# Antibody Fv designs against a Prosthecobacter excisionase family protein

Target sequence: MPTTDHPIVPTQSDVLLAQKSYRILGKLSEGRDAPMGIKIGGQEVEIPGVLCGILFDALAKVAEGKGVALKSIEEEVSPQEAAELLNVSRPFAARLFDEGAFPSRKVGSHRRALASEVIAYKEREKQARLKALEELAAYDQSLNLGIQ

Starting Fv: VH: QVQLTESGPGLVAPSQSLSITCTVSGFSLTIYAMHWVRQPPGKGLEWLVVIWGYDGTSYNSALKSRLSISKDNSKSQVFLKMNSLQTDDTAMYYCARKSGMDYWGQGTTLTVSS VL: DIELTQSPATLSVTPGDSVSLSCRASQSVDDNLHWYQQKSHESPRLLIKYIDELESGIPSRFSGSGSGTDFTLSINSVETEDFGMYFCQQSDDSPYTFGGGTKLEIK

Predicted starting complex, target first:
Amino acid sequence: MPTTDHPIVPTQSDVLLAQKSYRILGKLSEGRDAPMGIKIGGQEVEIPGVLCGILFDALAKVAEGKGVALKSIEEEVSPQEAAELLNVSRPFAARLFDEGAFPSRKVGSHRRALASEVIAYKEREKQARLKALEELAAYDQSLNLGIQ
Amino acid sequence: QVQLTESGPGLVAPSQSLSITCTVSGFSLTIYAMHWVRQPPGKGLEWLVVIWGYDGTSYNSALKSRLSISKDNSKSQVFLKMNSLQTDDTAMYYCARKSGMDYWGQGTTLTVSS
Amino acid sequence: DIELTQSPATLSVTPGDSVSLSCRASQSVDDNLHWYQQKSHESPRLLIKYIDELESGIPSRFSGSGSGTDFTLSINSVETEDFGMYFCQQSDDSPYTFGGGTKLEIK
């Protein structure tokens, strides 16, 4: 059975099943983060929407033939753990703690922040980046049409 | 380099609303937390609210129903609004950055008087 | 809300004396305790962050100590420019409250 740190490497049959499942769930779901119900042995189980997004991501990766691993995170994270969540250098993550990008506190020599707050920062940065790209694309289209 | 400057109305009648602006330079509001702190004449410091780099907020619970904070990262401005002003809201209002507030503005005086 | 109680309320000293200012929290704030100085008609100035970290540009005669709920700001050999108000503040949990302050005045 897989663990949080042990990747699952799909077989060919896993890839084919993931491709099918990904298509079917994409058509049936209310959105990637909407809760869904499943039925196992006559029992109905509702899956929280936050886990449904993980399921969609895992199916997409396996459908591409890629391995997957599940890693849990603690409620609070250090700058090193935040750097991993944000995919940035440890010094940059440490600055985010120190400058107040999200709430943080100090316990002894260690800085801590809620993982949820770090993830909220990540999402805000992603949305800001997407918005900037949309604005640049709109500007480029106005130039390409010769309107300016 | 780093500068913070508050601006506000100065004198306001009771029951009206306060709107004050902190304009900053030398650093990014997308990273640095910004706080509002007030000081009634001859009294101590009272923390009001923080807006974090990610736009989340935390309010002094005693004042939360009357306070609102927002910011415009592109204009480097932080805004404080306070409704239903009373005379005991008369104070110097400061903005300051990050925990362990290393830079403070000069403050802007609010007088609530009829 | 975390209450910070500063004592004494007023401390009268002669330049050259060494002094200690107390700040007591109603519950543990871990290391999230900061000290500010405020002179007449000026904005507060950060002296010490996180109990004992001296802010850049602050004279080494200032130091901080303590843990959890009991904290001390120490000034070795007080100078005339040190007279004014001193506030502690916690940043452990919102609201990020200040102490009532200690007035350091010339005797």

The target was an excisionase family DNA binding protein from Prosthecobacter, or possibly one domain of it. The site comprised a helix (R95 to E99), a loop (G100 to S104), a short strand and loop (R105 to S109), and the helical residues E117, A120, Y121 and R124. VH lay over the helices and the first loop, while VL faced the strand.

Numbering is sequential along each chain. Binder residues are marked VH or VL, and unmarked residues belong to the target. All structures and effects here came from computational prediction, and binding was never measured. Each design was compared with the template, the best design up to that point, initially the starting Fv.

## VH G53Q

Replacing G with Q at position 53 of VH gave a much lower predicted affinity. In the template, this CDR-H2 glycine made backbone hydrogen bonds with G100 and A101. The variant had no reliable pose, but such a close approach of main chains may have left no room for a side chain.

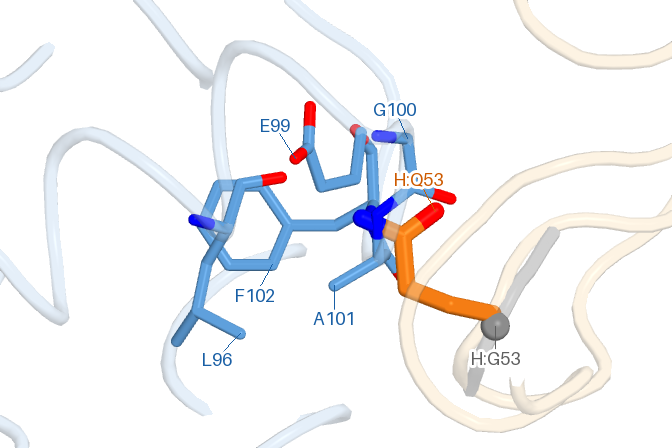
VH G53Q laid onto the template's pose near E99, G100 and A101, with the old side chain in gray, the new one in orange and target residues in blue. Throughout, dashed lines are the polar contacts of just the one model drawn; a bond that most other predictions lack is treated as absent in the text.

## VL D30E, D31N and Y50G

In VL, D to E at position 30, D to N at position 31 and Y to G at position 50 were together expected to hurt. VL D30 had formed a salt bridge with R105, VL D31 had touched K106 and hydrogen-bonded to the G108 backbone, and VL Y50 had packed against K106. The design lost a negative charge and a ring beside a basic strand, though its uncertain placement left the cause open.

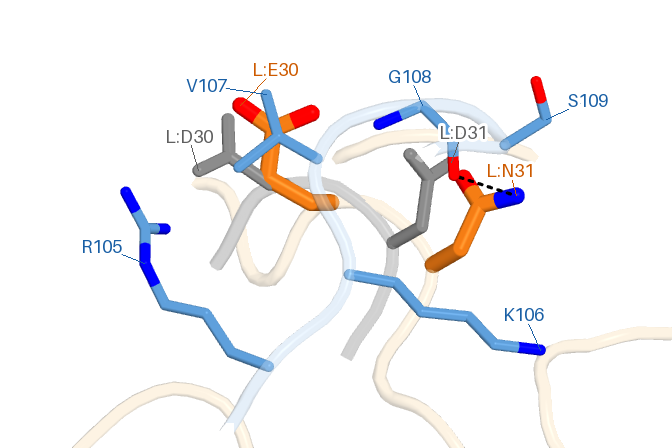
VL D31N and D30E beside target residues R105 to S109.

## VH G53A and VL D31S

G to A at position 53 of VH, with D to S at position 31 of VL, was predicted to destabilize the complex severely. No dependable pose emerged. Even a methyl group may have crowded the backbone pairing with G100 and A101, while the shorter, neutral serine may have missed G108. Their effects could not be separated.

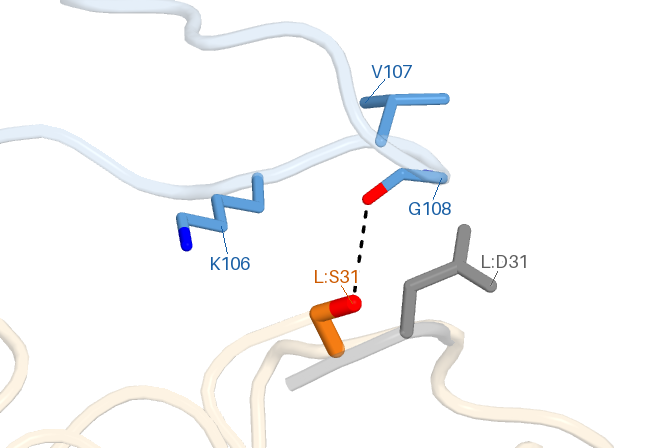
VL D31S with K106, V107 and G108.

## VH G53R

Predicted affinity was far lower with G to R at position 53 of VH. The model could not place this Fv with confidence. Arginine would have put a long side chain where glycine met the target's backbone, and a positive charge near R124.

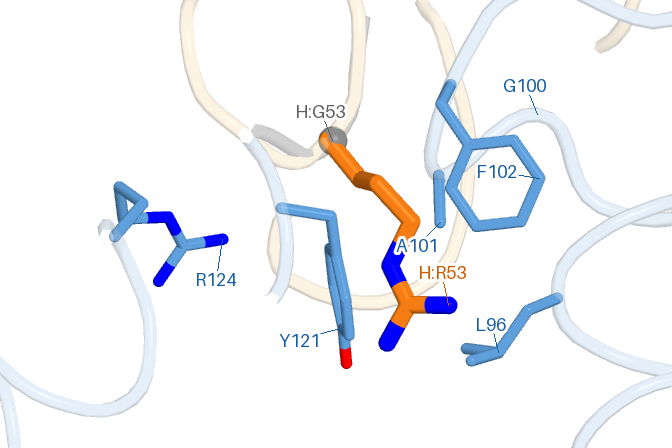
VH G53R laid onto the template's pose, with G100, A101, F102 and R124.

## VH D55F

D to F at position 55 of VH was expected to hurt badly. The aspartate had made a salt bridge with R124, which phenylalanine could not form. Lost charge pairing or added bulk could have been responsible, but there was no trustworthy pose to check.

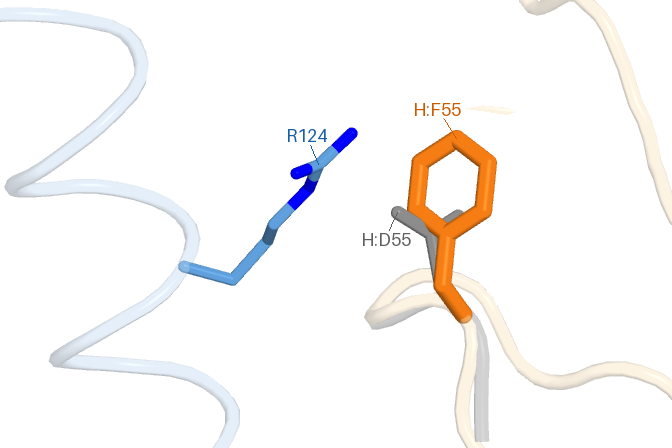
VH D55F next to R124.

## VH G53A and VL D92K

Combining G to A at position 53 of VH with D to K at position 92 of VL lowered predicted affinity. The pose was again uncertain. Besides adding a methyl group near G100 and A101, the design exchanged a salt bridge partner of R105 for a like charge. The contacts did not explain why it fared less badly than the earlier alanine design.

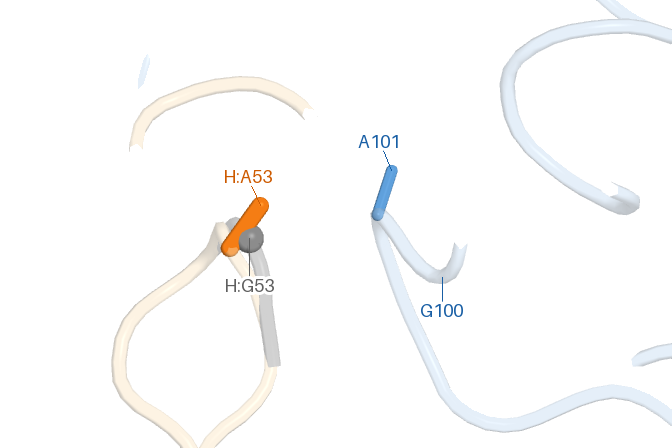
VH G53A against G100 and A101.

## VL D30E and Y50I

D to E at position 30 and Y to I at position 50, both in VL, were predicted to destabilize the complex strongly. Glutamate kept the charge that had paired with R105 but extended its reach, and isoleucine put a branched chain where a flat ring had rested on K106. With no settled pose, either could have been at fault.

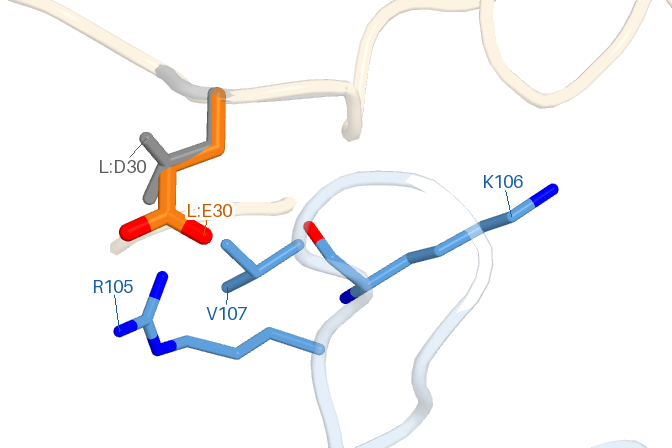
VL D30E laid onto the template's pose beside R105, K106 and V107.

## VH Y32T and Y54D

With Y to T at position 32 and Y to D at position 54 of VH, predicted affinity was much lower. VH Y32 had packed against E99 and hydrogen-bonded to it. VH Y54 had covered F102, P103, A120 and Y121 and hydrogen-bonded to E117. No reliable pose was found, but a carboxylate seemed a poor match for that largely nonpolar patch and its glutamate.

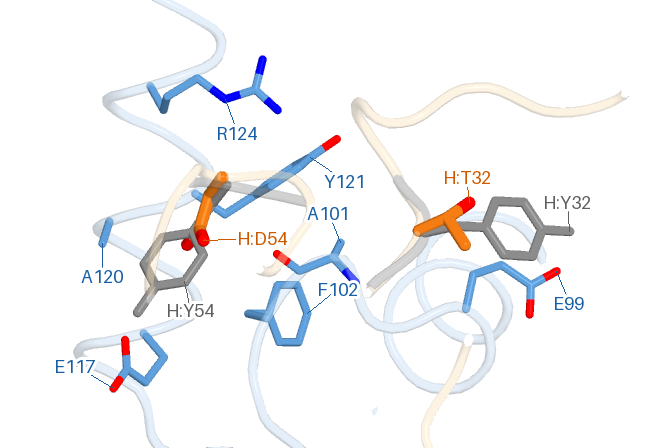
VH Y54D and Y32T laid onto the template's pose, with E99, F102, E117 and Y121.

## VH A33G and G53R

A to G at position 33 and G to R at position 53 of VH were expected to hurt greatly. VH A33 had rested on G100 and made backbone hydrogen bonds with E99 and G100. The variant could not be placed reliably. The arginine had been very unfavorable alone, and trimming the alanine did not rescue it.

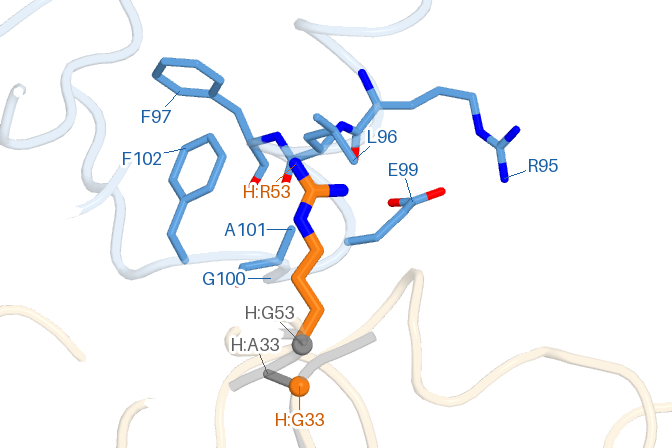
VH G53R and A33G laid onto the template's pose near E99, G100 and A101.

## VL Y50H

On its own, Y to H at position 50 of VL made predicted affinity far lower. The tyrosine had lain against K106, and the variant had no convincing pose. Histidine's smaller, more polar ring was probably a poorer surface for the lysine's hydrocarbon chain and charged tip.

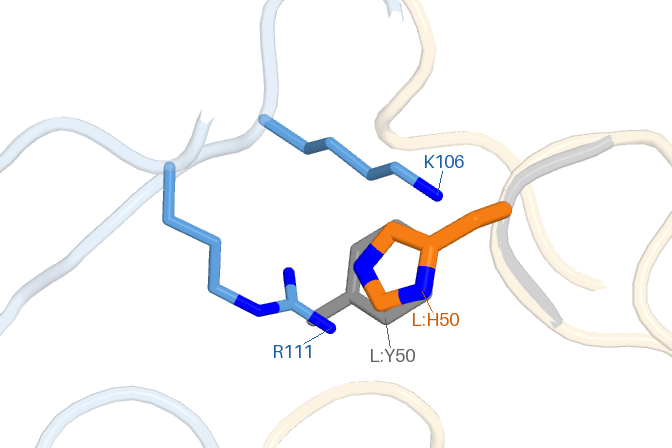
VL Y50H laid onto the template's pose, with K106 and R111.

## VH S99N

S to N at position 99 of VH raised predicted affinity, and this design became the template. The CDR-H3 serine had made no consistent target contact, whereas asparagine just reached S104. Its longer side chain could both donate and accept hydrogen bonds, but so faint a contact did not fully explain the gain.

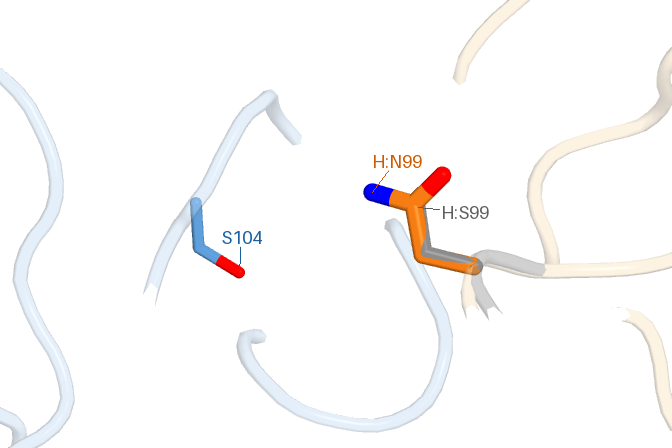
VH S99N near S104.

## VH I31F

I to F at position 31 of VH was predicted to destabilize the complex. The backbone hydrogen bond with A101 survived, but packing shifted from E99 to F92 and L96. Although VH Y54 gained a backbone hydrogen bond to R124, the salt bridge between VH K98 and E99 disappeared. The new hydrophobic contact apparently did not make up for the losses at E99.

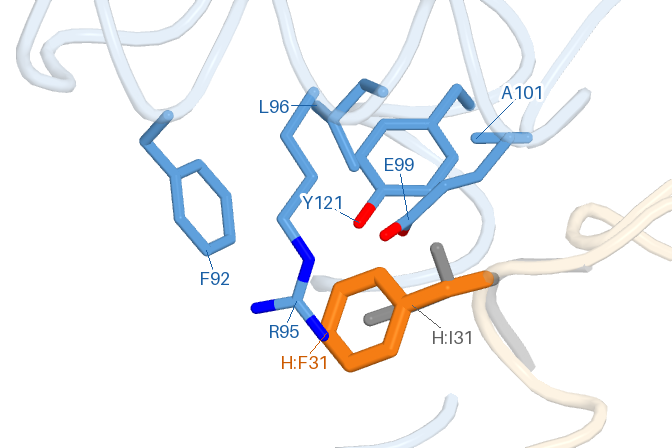
VH I31F with F92, L96, E99 and A101.

## VH I31V and G53T, VL D30N

I to V at position 31 and G to T at position 53 of VH, plus D to N at position 30 of VL, gave a far lower predicted affinity. No firm pose was obtained. Valine shortened the side chain that touched E99, and asparagine removed a charge paired with R105. Threonine may have crowded G100 and A101, consistent with the other replacements of that glycine.

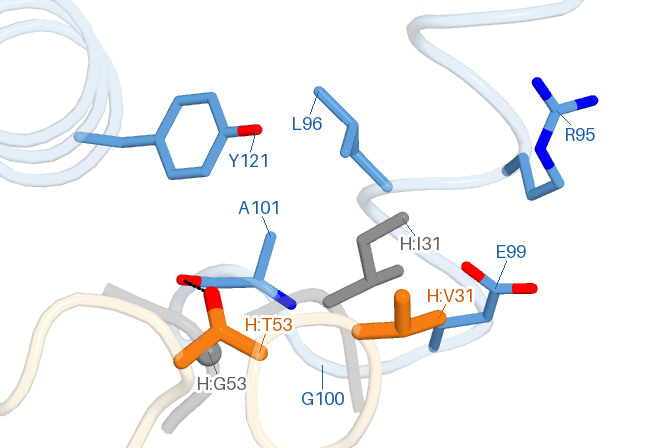
VH I31V and G53T near L96, E99, G100 and A101.

## VH Y32T and Y54G, VL D92W

Y to T at position 32 and Y to G at position 54 of VH, plus D to W at position 92 of VL, were predicted to stabilize the complex. All three entered the template.

VH T32 kept a hydrogen bond to E99 without the ring's packing, and VH G54 kept only the backbone bond with A101. VL W92 traded a salt bridge for packing against R105 and V107 and a backbone hydrogen bond to R105. Elsewhere, VH I31 reached R95, VL D30 took over the G108 hydrogen bond from VL D31, and the salt bridges from VH D55 to R124 and VL D30 to R105 were lost.

The tryptophan's broad surface plausibly offset these losses, but no design isolated it. Since VH T32 was tolerated here, the aspartate became the likelier problem in the earlier VH Y32T and Y54D design.

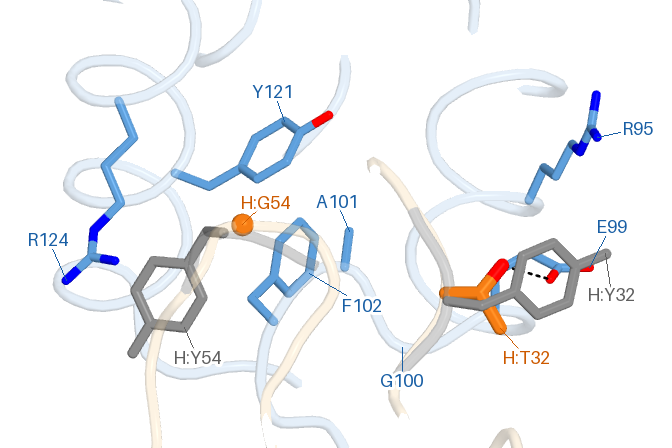
VH Y54G and Y32T with E99, A101, F102 and Y121.

## VH G54Y and G100V

Predicted affinity was higher after G to Y at position 54 and G to V at position 100 of VH, and both were carried forward. The restored tyrosine kept the backbone bond and packed against A101, F102, E117, A120 and Y121. R124 regained its salt bridge with VH D55 and bonded to the backbones of VH T30 and VH G53, while VH I31 left R95.

Neither residue at VH position 100 touched the target consistently. Refilling the patch beside F102 was the more visible explanation, though valine could have helped by stiffening CDR-H3.

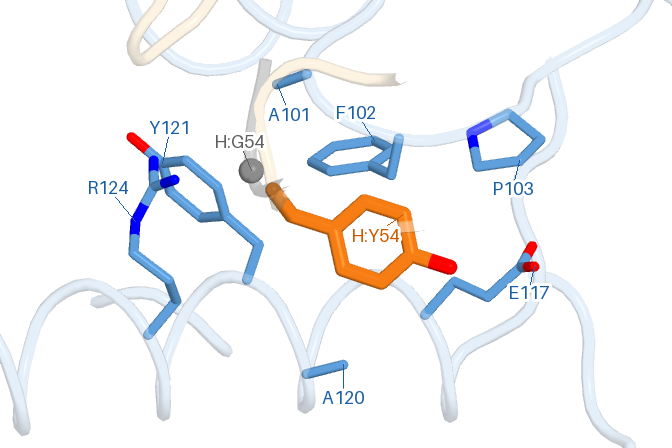
VH G54Y among A101, F102, E117, A120, Y121 and R124.

## VH A33T and N99Y, VL Y50F

A to T at position 33 and N to Y at position 99 of VH, with Y to F at position 50 of VL, were expected to hurt substantially. In this template, VH N99 hydrogen-bonded to S104 and to the backbones of F97, D98 and S104, a network that a bulky ring was unlikely to preserve. Threonine added bulk against G100, and phenylalanine removed a hydroxyl near K106. The pose was too uncertain to single out a cause.

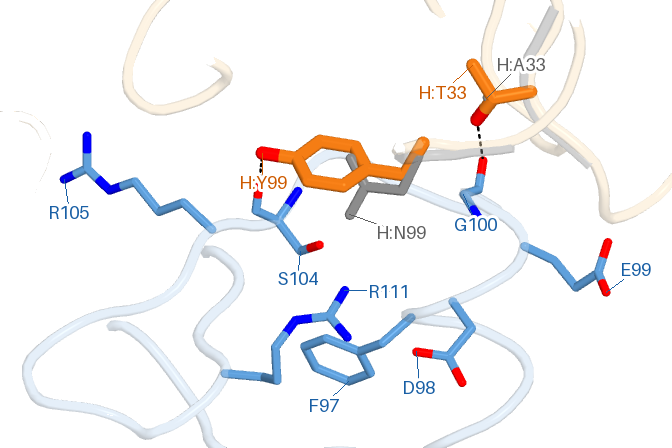
VH N99Y and A33T with F97, D98, G100 and S104.

## VH D55L, VL N32G and D93T

D to L at position 55 of VH, with N to G at position 32 and D to T at position 93 of VL, was predicted to destabilize the complex markedly. VH L55 still touched R124 but lost the salt bridge, and that arginine's bonds to VH T30 and VH G53 went too. VL G32 gave up the asparagine's packing on R105 and K106 and its hydrogen bond to the K106 backbone. VL T93 only grazed R105, where aspartate had formed a salt bridge.

VH Y54 also lost contact with A101, while VL D31 gained one with G108. Removing polar partners at both ends of the site probably accounted for the drop.

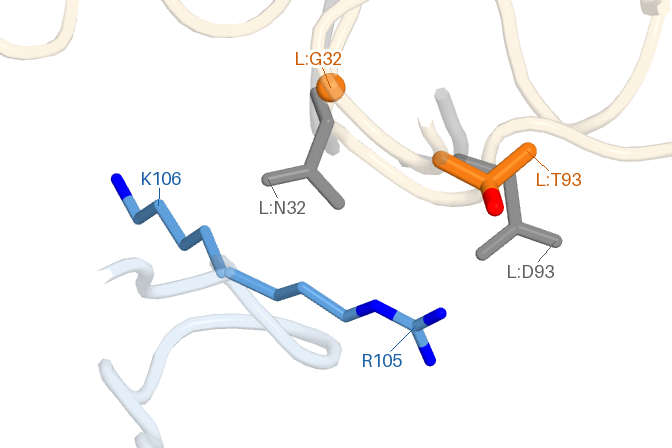
VL N32G and D93T beside R105 and K106.

## Best design and target preferences

The best design was the template containing VH Y32T, S99N and G100V and VL D92W, with VH Y54 restored. Its predicted affinity was far higher than that of the starting Fv, and its interface was modelled with confidence.

Final Fv: VH: QVQLTESGPGLVAPSQSLSITCTVSGFSLTITAMHWVRQPPGKGLEWLVVIWGYDGTSYNSALKSRLSISKDNSKSQVFLKMNSLQTDDTAMYYCARKNVMDYWGQGTTLTVSS VL: DIELTQSPATLSVTPGDSVSLSCRASQSVDDNLHWYQQKSHESPRLLIKYIDELESGIPSRFSGSGSGTDFTLSINSVETEDFGMYFCQQSWDSPYTFGGGTKLEIK

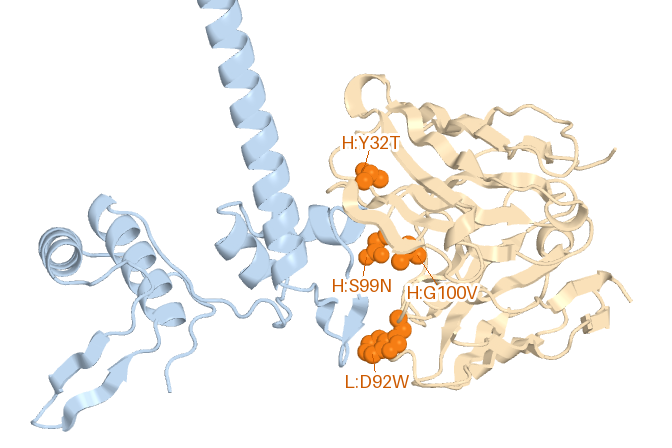
The whole final complex, with the target in pale blue, the binder in pale orange and side chains that differ from the start as orange spheres.

The predictions favored close backbone pairing with E99, G100 and A101, with glycine at VH position 53 and alanine retained at VH position 33. Around this, they favored VH I31, T32 and K98 at E99, the hydrogen-bonding amide of VH N99 near S104, and VH W52 and Y54 over the F102 patch. VH D55 supplied a negative charge for R124.

Along the basic strand, the preferred VL surface mixed aromatic and polar groups: VL Y50 and VL E53 at K106, VL W92 against R105 and V107, VL D93 paired with R105, and VL N32 bonded to the K106 backbone. Several of these preferences rested on combined replacements or on contacts alone.

The predictions argued against any of the tested side chains at VH position 53, phenylalanine at VH position 31, histidine at VL position 50 and hydrophobic replacements of VH D55. Less certainly, they also disfavored an acid at VH position 54 and a positive charge facing R105.